# An antibody Fv at the surface of a DUF1858 protein

The antibody Fv described here covered a patch of helices and loops on a DUF1858 domain-containing protein from Thermodesulfobacteriota. Aliphatic and aromatic side chains shared this surface with charged residues, glutamines and exposed backbone. All structures and changes in binding described here were computed, and none was measured.

Target sequence: MSQGEAKQGLSGQSIVLDVIYQHRQTEAVFKDYERQTGRCICCQSLFDTLEQAAQAHGLDLAELLARLRAAIAAGPTK

Starting Fv, numbered sequentially along each chain: VH: EVTLKESGPALVKPTQTLTLTCTFSGFSLSTDEFEAGWIRQPPGKALEWLANINSDDDKVYNPSLKNRLTISKDTSKNQVVLTMTNMDPVDTATYYCARLYRNVLFVWGQGTMVTVSS VL: DIQMTQSPSSLSASVGDRVTITCLASEDISNKLAWYQQKPGKAPKLLIYAASNLLSGVPSRFSGSGSGTDYTLTISSLQPEDFATYYCQQAYSSVITFGGGTKVEIK

Structure prediction before any mutation:
């Protein structure tokens, strides 16, 4: 496994809390979904896996993972 | 998936020191923020919290047991370690490790039973 | 230390019953209260945090309520898989304390 692939260990089994604390820029992705759905994912699914959070909030898991991976690759803002 | 597994002796004699390890899978203690702790449960009795450690090496101990407990981490082995001195038959319990955030225990290991007997 | 007094210590109920478990803290814990379910031979699992937030995958028949010192876990219609021991835990203080547990048994 390449070094780049090992650093991108994001999956549907990743816990929301861990994603945010390992990559703080990902919080913006969850805030965007909050604006769309009216539900605070970080408040209500913090201890859930990404798959569980997607199911609970009616999100497409593949889209969620893609957006999170893009935010991780872009790195911290500001 | 993040999992925790406790390991250590099933049987300890009175006065001996117990050493338990909690091995993390799916999570890296060397690179990730975390907090982990230990909880025990005597057979048929309530849960009792023992100690916590975080990624900054801050430690909190149950005040009633603090003189007997040491918690540490070995990031190279992806382990959190608990040492409890001067074991007594009343310390017979299932010992759990757990992950926590703001004192909420959101992932638990399966537990390991420790019997303290002559 | 914050003492957690959980009641009842045990109860017998039938499938379909509404079950209520109470947890009293010795001081105001500002809704920093968790509930755990433990089945025999298994580790506890988190059901509810911050007094009323259900984890994903926890059936909607479970609910938590309360404030200050008084907190309640309710199971609106008890199911066979709900026979277990339930623990409350205050998350306000770094010195973590649990209630004594409530064993829910089949009648």
């Amino acid at each position: 496994m390449s070094q780049g692939e090992a650093k991108q260990g994001l999956s549907g089994q990743s816990i929301v809390l861990d994603v945010i604390y390992q990559h703080r820029q990902t919080e913006a992705v969850f805030k965007d979904y909050e604006r769309q759905t009216g539900r605070c994912i970080c408040c209500q699914s913090l201890f859930d896996t990404l798959e569980q959070a997607a199911q609970a909030h009616g999100l497409d898991l593949a889209e969620l993972l893609a957006r999170l991976r893009a935010a991780i690759a872009a790195g911290p803002t500001k | 998936e993040v999992t925790l597994k406790e390991s250590g002796p099933a049987l300890v004699k009175p006065t001996q020191t117990l050493t338990l390890t909690c091995t993390f899978s799916g999570f890296s203690l060397s690179t990730d923020e975390f907090e982990a702790g230990w909880i025990r449960q005597p057979p048929g009795k309530a849960l009792e919290w023992l100690a916590n450690i975080n990624s900054d090496d801050d430690k909190v101990y149950n005040p009633s047991l603090k003189n007997r407990l040491t918690i540490s981490k070995d990031t190279s082995k992806n382990q959190v370690v608990l040492t409890m001195t001067n074991m007594d038959p009343v310390d017979t319990a299932t010992y759990y490790c757990a992950r926590l955030y703001r004192n909420v225990l959101f992932v638990w290991g399966q537990g390991t039973m420790v019997t303290v007997s002559s | 230390d914050i003492q957690m007094t959980q009641s009842p210590s045990s109860l017998s109920a039938s499938v379909g019953d509404r079950v209520t478990i109470t947890c009293l803290a010795s001081e105001d814990i500002s809704n920093k209260l968790a509930w755990y379910q433990q089945k025999p031979g298994k580790a506890p699992k988190l059901l509810i945090y911050a007094a009323s937030n259900l984890l994903s995958g926890v059936p909607s028949r479970f609910s938590g309520s309360g404030s200050g010192t008084d907190y309640t876990l309710t199971i609106s219609s008890l199911q066979p898989e709900d026979f277990a021991t339930y623990y409350c835990q205050q998350a306000y203080s770094s010195v973590i304390t649990f209630g004594g547990g409530t064993k829910v048994e089949i009648k």

The target's hydrophobic residues I15, L17, Y21, L46 and F47 met heavy-chain Y101, V104 and F106 of CDR-H3. Heavy-chain R99 formed a salt bridge with target D18, while CDR-H1 lay along target D18, Y21, Q22 and R24. Light-chain Y49 reached target C43 and F47, and light-chain S56 met target D48 and Q52. Each trial was made from the best design so far and compared with it.

## The hydrophobic patch and its polar borders

Trial 1 combined heavy-chain F106S with light-chain S56H and was predicted to impair binding. The phenylalanine had rested against target I15, L17 and F47, and the light-chain serine had hydrogen-bonded to target D48 through both side chain and backbone. The variant could not be placed reliably on the target. Lost hydrophobic cover was a plausible cause, but the two mutations were not separated, and neither was kept.

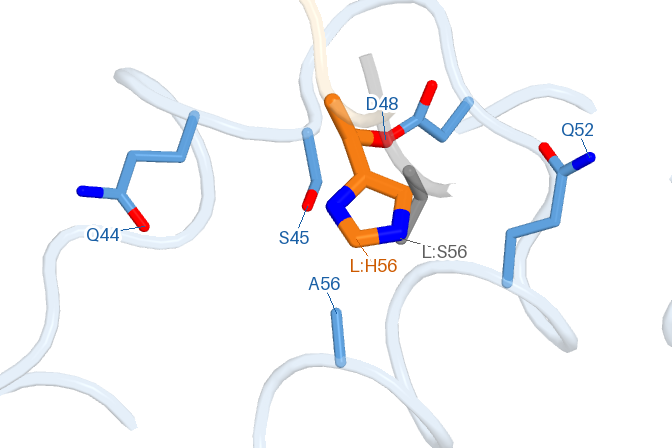
Light-chain S56H is shown near target D48 and Q52, with the old side chain gray, the new one orange and the target's residues blue. These views use one predicted model apiece and draw its polar contacts as dashes; only those that persist from model to model count as bonds in the text.

Heavy-chain F106L, alone in trial 2, came out behind in the prediction. No dependable binding geometry emerged to show what replaced the ring's contacts with target I15, L17 and F47. Leucine is hydrophobic too, so the result suggested that the size or flat shape of the ring mattered. The starting design stayed in place.

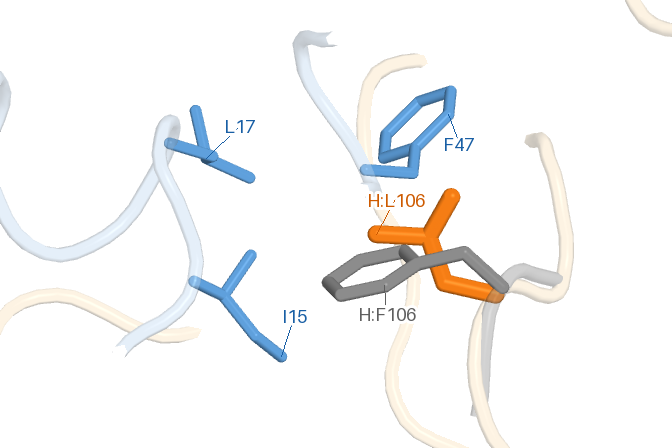
Heavy-chain F106L is overlaid on the earlier design's pose beside target I15, L17 and F47.

In trial 3, heavy-chain E33R was predicted to improve binding. The glutamate had lain against target Y21 and formed a salt bridge with target R24. Arginine kept the former contact, gave up the latter and hydrogen-bonded through its own backbone to target Q22, while heavy-chain D32 lost its bond to that glutamine.

Farther away, light-chain L46 met target F47, and light-chain Y49 and N53 gained hydrogen bonds to the target backbone at L46 and C43, respectively. A small resettling of the whole Fv may have outweighed the lost ion pair. This became the best design so far.

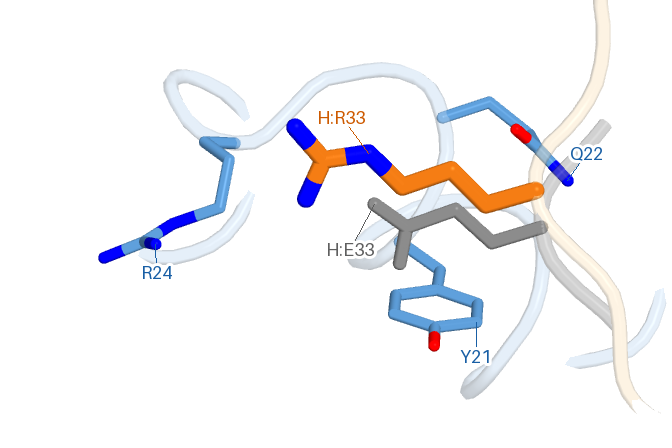
Heavy-chain E33R is shown with target Y21, Q22 and R24.

With heavy-chain F106I in trial 4, predicted affinity was much lower, and the mutation was dropped. The variant's position on the target was uncertain. Isoleucine branches close to the backbone and probably could not spread across target I15, L17 and F47 as the aromatic ring had.

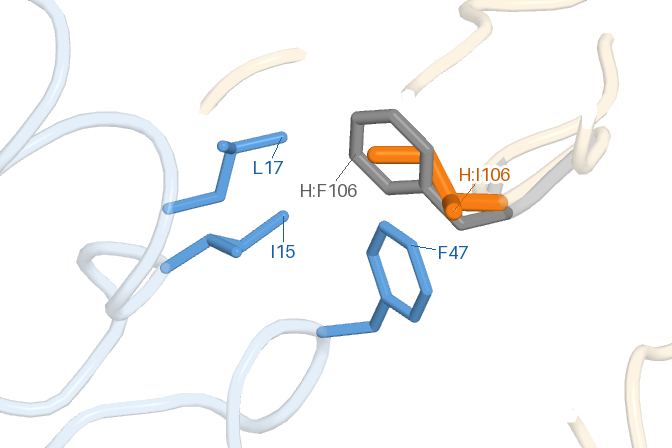
Heavy-chain F106I is laid onto the earlier design's pose next to target I15, L17 and F47.

## Around target F47 and the neighboring backbone

Trial 5 paired light-chain Y49L with light-chain N53D and was predicted to destabilize the complex severely. The tyrosine, a framework residue, had touched target F47 and hydrogen-bonded to the target backbone at C43, Q44 and L46. The asparagine, in CDR-L2, had bonded to the backbone of target C43. Neither replacement side chain normally donates a hydrogen bond, but without a trustworthy model the cause remained open. Both mutations were discarded.

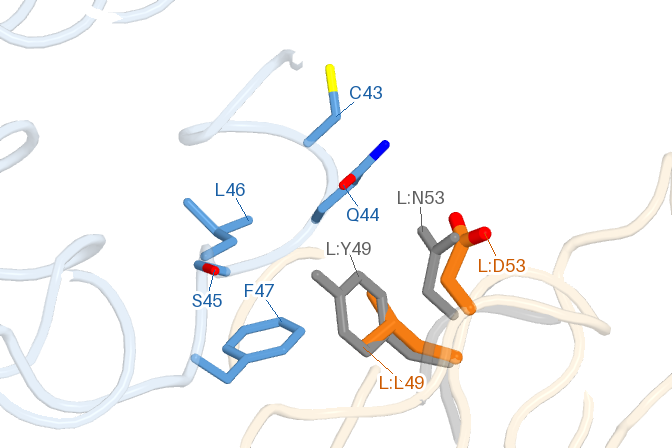
Light-chain Y49L and N53D are superimposed on the earlier design's pose along target C43 to F47.

Light-chain Y49S, in trial 6, left predicted affinity about the same. Serine still touched target F47 but made none of the tyrosine's bonds to the target backbone, while light-chain N53 gained a hydrogen bond to the backbone of target Q44. The tyrosine's bonds therefore seemed dispensable or easily compensated, a reminder that a visible contact need not contribute much. The best design so far retained tyrosine.

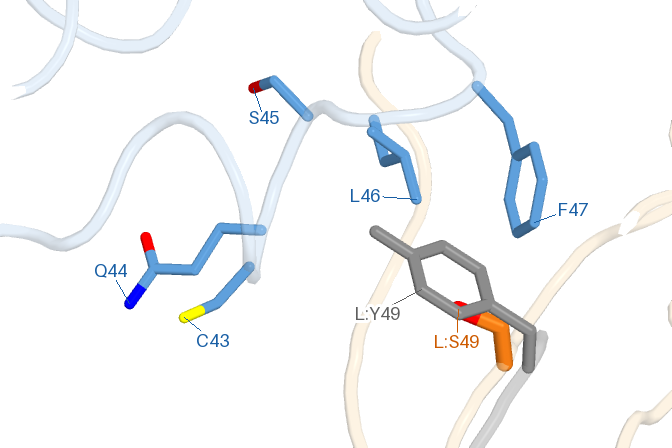
Light-chain Y49S is shown beside target C43, Q44, S45, L46 and F47.

Light-chain Y49L and L55G together came out far behind in the prediction for trial 7 and were not kept. The tyrosine's bonds to the target backbone were again removed, along with a leucine side chain that had only grazed target D48. No clear arrangement of the complex emerged. Leucine at light-chain position 49, shared with trial 5, may have fitted poorly, although glycine could also have loosened CDR-L2.

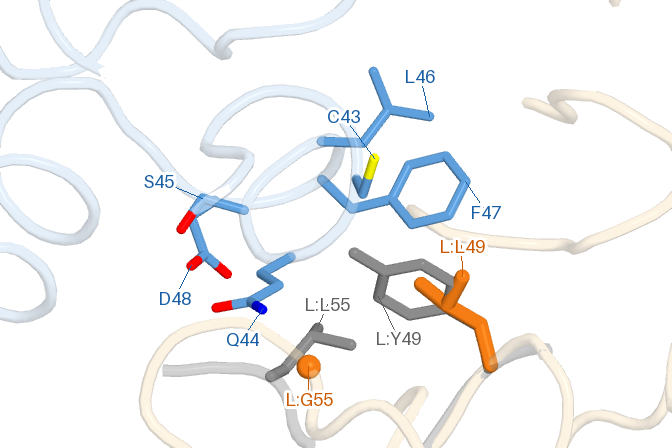
Light-chain Y49L and L55G are overlaid on the earlier design's pose along target C43 to D48.

Trial 8 introduced heavy-chain F106V, which was predicted to diminish binding. Its new contacts could not be established, but valine was probably too short to replace the ring against target I15, L17 and F47. Phenylalanine stayed, having now outperformed three aliphatic replacements. The contacts did not explain why isoleucine had cost more than valine.

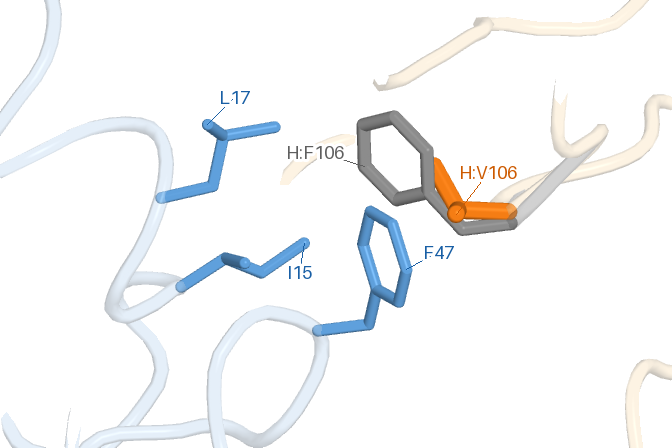
Heavy-chain F106V is placed on the earlier design's pose with target I15, L17 and F47.

In trial 9, light-chain Y49W and S56G were predicted to stabilize the complex. Tryptophan exchanged the tyrosine's hydrogen bonds for broad packing across target C43, Q44, L46 and F47. Glycine lost the serine's side-chain bond to target D48, but its backbone bonded to both target D48 and Q52. Elsewhere, heavy-chain R33 lost its bond to target Q22, and light-chain L46 its contact with target F47. The larger ring, a closer backbone approach or both may have supplied the gain. The pair was carried forward.

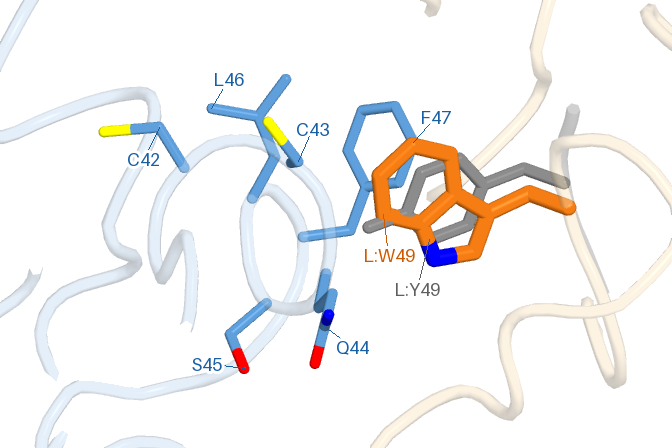
Light-chain Y49W is shown against target C42 to F47.

Trial 10 joined heavy-chain F106Y to light-chain W49Y, G56S and V95P, and predicted affinity was lower. The heavy-chain tyrosine covered target I15, L17 and F47 and hydrogen-bonded to target D18, while heavy-chain F27 gained contact with target Q22. The two reversions restored side-chain hydrogen bonds but gave up the tryptophan's broad packing and the glycine's bond to target Q52. Light-chain position 95 had no lasting target contact as either residue. The reversions or an indirect effect of proline could have been responsible, and the set was rejected.

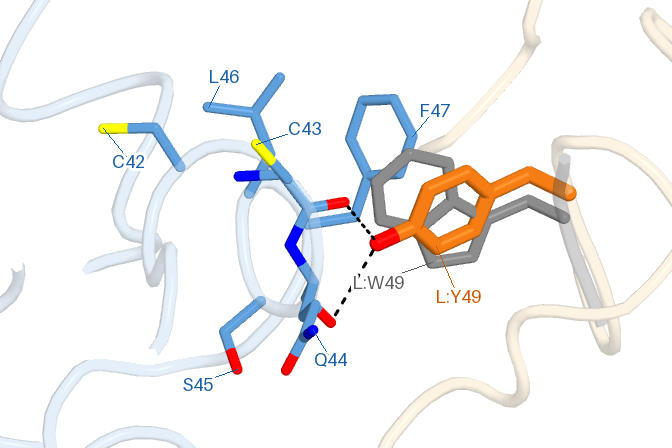
Light-chain W49Y is drawn with target C42 to F47.

## The heavy chain along target D18, Y21 and Q22

Heavy-chain R33K and F106L, in trial 11, were predicted to impair binding greatly. The arginine had leaned on target Y21, close to the like charge of target R24, and the phenylalanine had covered target L17 and F47. The variant had no well-defined placement and was set aside. Removing the ring had been unfavorable in trial 2, but lysine's share in this larger loss was unknown.

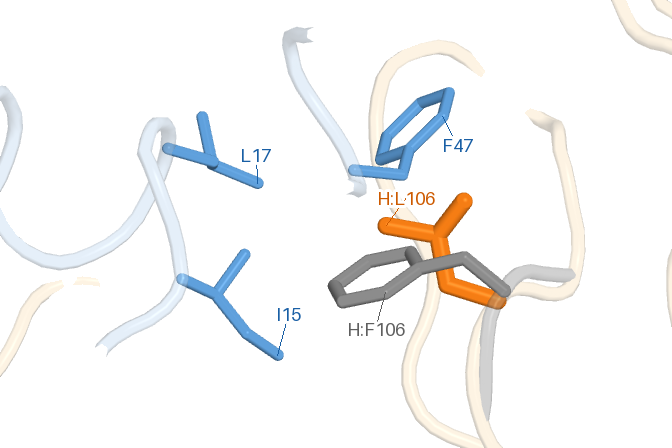
Heavy-chain F106L is superimposed on the earlier design's pose near target I15, L17 and F47.

Trial 12, heavy-chain D32Y, came out roughly level in the prediction. Both residues lay against target Q22. Heavy-chain Y101 gained a hydrogen bond to target Y21, and heavy-chain F106 a contact with target I15, without evident net benefit. This CDR-H1 position seemed to tolerate quite different side chains, and aspartate was retained.

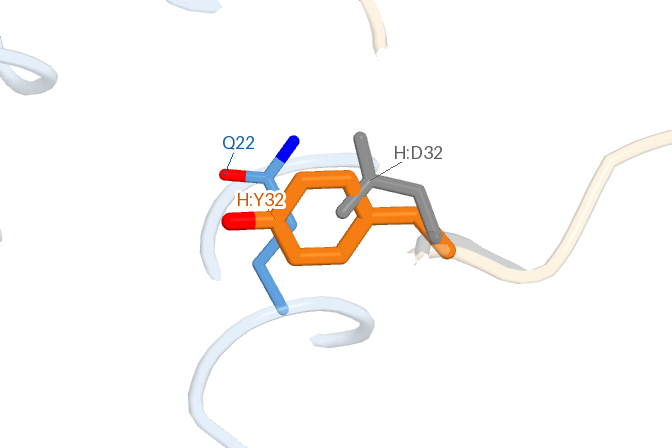
Heavy-chain D32Y is shown next to target Q22.

For trial 13, heavy-chain R33H, R99E and F106L were combined with light-chain G56D, and predicted affinity was far lower. The new contacts were unresolved, but the old ones suggested charge repulsion. Glutamate replaced the arginine paired with target D18, and aspartate replaced the glycine bonded to target D48. Packing against target Y21, L17 and F47 may also have suffered, so no single mutation could be blamed. None was kept.

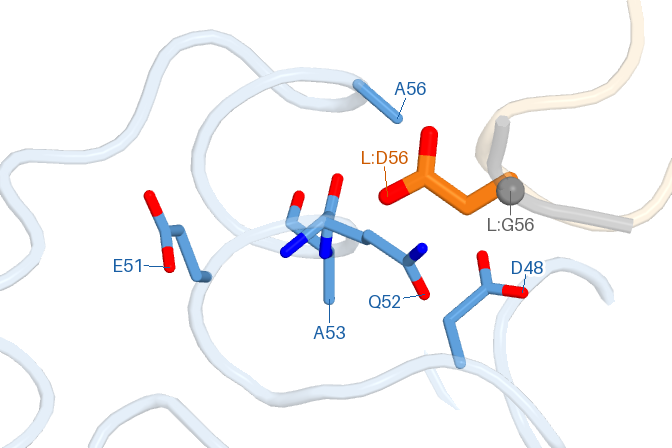
Light-chain G56D is laid onto the earlier design's pose near target D48, E51 and Q52.

On its own in trial 14, heavy-chain R99S was predicted to diminish binding sharply. A short, neutral serine could not reproduce the salt bridge with target D18, and the Fv had no convincing orientation on the target. Unlike the ion pair surrendered in trial 3, this one appeared to anchor the interface, although the arginine may also have supported CDR-H3. Arginine remained.

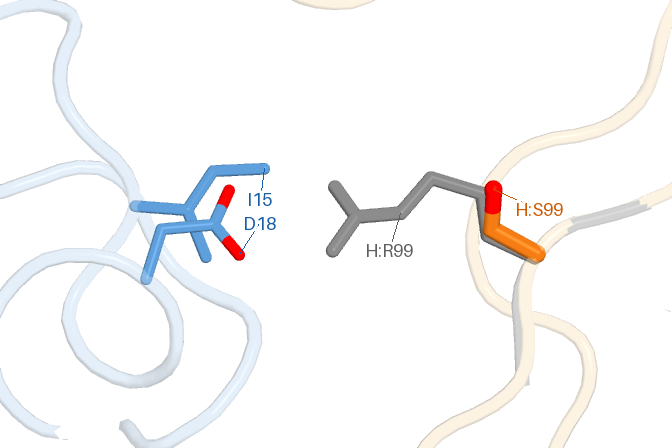
Heavy-chain R99S is overlaid on the earlier design's pose beside target I15 and D18.

## CDR-H3 and its neighbors over target L17 and F47

Trial 15 brought together heavy-chain R33D and V104I with light-chain W49Y and G56S, and it came out far behind in the prediction. The replaced heavy-chain residues had touched target Y21 and F47, respectively, and the light-chain reversions undid trial 9. That reversal probably contributed, but the modelled complex was too uncertain to explain the size of the loss. The best design so far was unchanged.

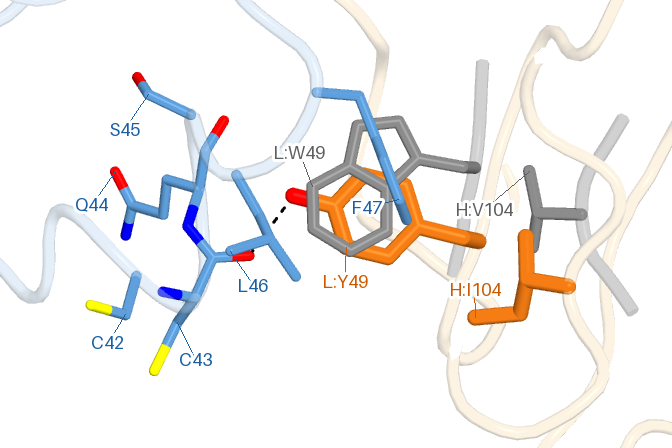
Light-chain W49Y and heavy-chain V104I are shown with target C42 to F47.

In trial 16, heavy-chain F106Y alone was predicted to boost binding. Tyrosine preserved the ring's packing against target L17 and F47, reached target I15 and added a hydrogen bond to target D18. In CDR-H1, the backbone of heavy-chain G26 bonded to target Q22, and heavy-chain F27 gained contact with target Y21 and Q22.

A ring tipped with a hydroxyl apparently suited a hydrophobic patch bordered by a carboxylate. The mutation was adopted, and its result implied that the accompanying light-chain mutations had caused the loss in trial 10.

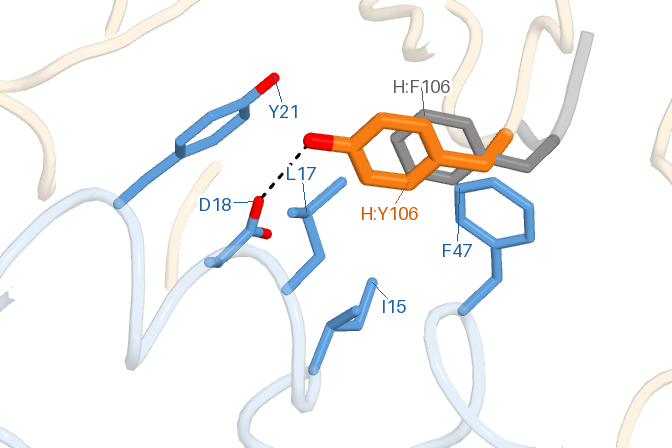
Heavy-chain F106Y is shown among target I15, L17, D18, Y21 and F47.

With heavy-chain V60I, Y101H, R102E and V104I in trial 17, predicted affinity was higher. The tyrosine had contacted target L17, L46 and F47. Histidine gave up target L46 but both packed against and hydrogen-bonded to target Y21. Isoleucine at heavy-chain position 104 met target F47 as valine had, while heavy-chain positions 60 and 102 had no persistent target contact before or after. The histidine's polar ring offered the most visible explanation, though altered charge or loop packing could have contributed. All four mutations were carried forward.

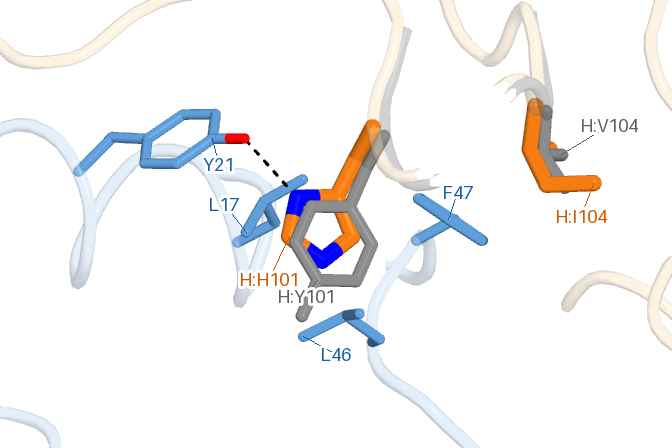
Heavy-chain Y101H and V104I are drawn with target L17, Y21, L46 and F47.

Trial 18 introduced heavy-chain F27W, R99K, H101W and I104L, which were predicted to destabilize the complex markedly. Lysine kept the salt bridge with target D18, and leucine still met target F47. Heavy-chain W101 added contact with target L46 but lacked the hydrogen bond to target Y21, which heavy-chain W27 also failed to touch.

The backbone bonds from heavy-chain G26 to target Q22 and from heavy-chain R33 to target Y21 disappeared, although heavy-chain D32 bonded to target Q22 and heavy-chain Y106 packed against target D18. The bulky tryptophans may have displaced CDR-H1, but no mutation was isolated. None was retained.

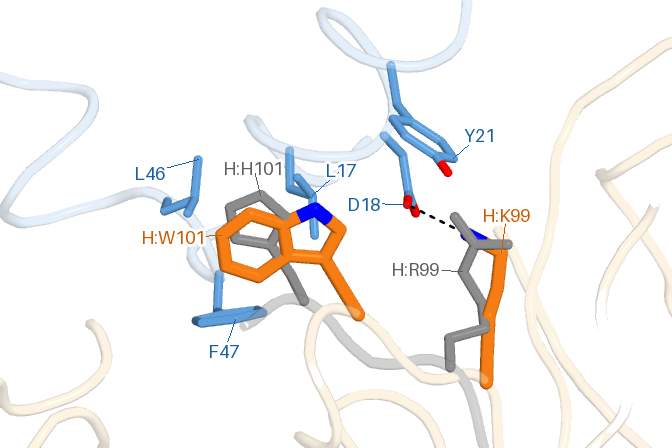
Heavy-chain H101W and R99K are shown with target L17, D18, Y21, L46 and F47.

## The interface as a whole

The design from trial 17 was the best overall, with predicted affinity far higher than at the start. It carried heavy-chain E33R, V60I, Y101H, R102E, V104I and F106Y, together with light-chain Y49W and S56G.

Final Fv: VH: EVTLKESGPALVKPTQTLTLTCTFSGFSLSTDRFEAGWIRQPPGKALEWLANINSDDDKIYNPSLKNRLTISKDTSKNQVVLTMTNMDPVDTATYYCARLHENILYVWGQGTMVTVSS VL: DIQMTQSPSSLSASVGDRVTITCLASEDISNKLAWYQQKPGKAPKLLIWAASNLLGGVPSRFSGSGSGTDYTLTISSLQPEDFATYYCQQAYSSVITFGGGTKVEIK

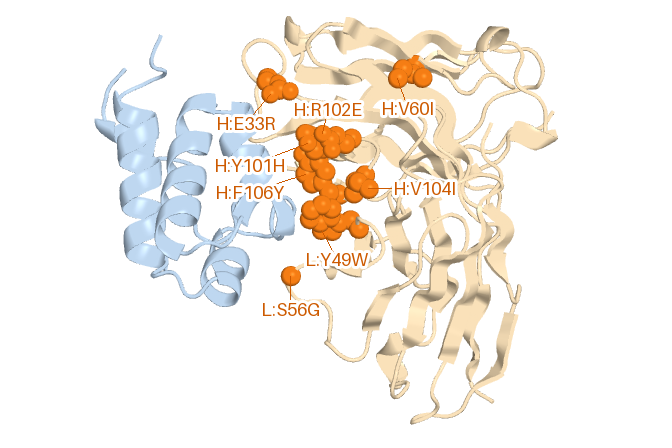
The whole final complex is shown with the target pale blue, the binder pale orange and the side chains that differ from the start as orange spheres.

The predictions most clearly favored an aromatic ring at heavy-chain position 106, over target I15, L17 and F47, and arginine at heavy-chain position 99, opposite target D18. Tyrosine was the preferred ring, probably because it also bonded to that aspartate. Beside target Y21, arginine was favored over glutamate at heavy-chain position 33.

Other preferences rested on combined mutations. These were histidine at heavy-chain position 101 against target Y21, isoleucine at heavy-chain position 104 on target F47, tryptophan at light-chain position 49 across target C43 to F47, and glycine at light-chain position 56, offering its backbone to target D48 and Q52.

The predictions argued against aliphatic residues at heavy-chain position 106 and against removing the positive charge facing target D18. Less directly, they disfavored leucine at light-chain position 49, an acidic residue beside target D48, and added bulk around target Y21 and Q22.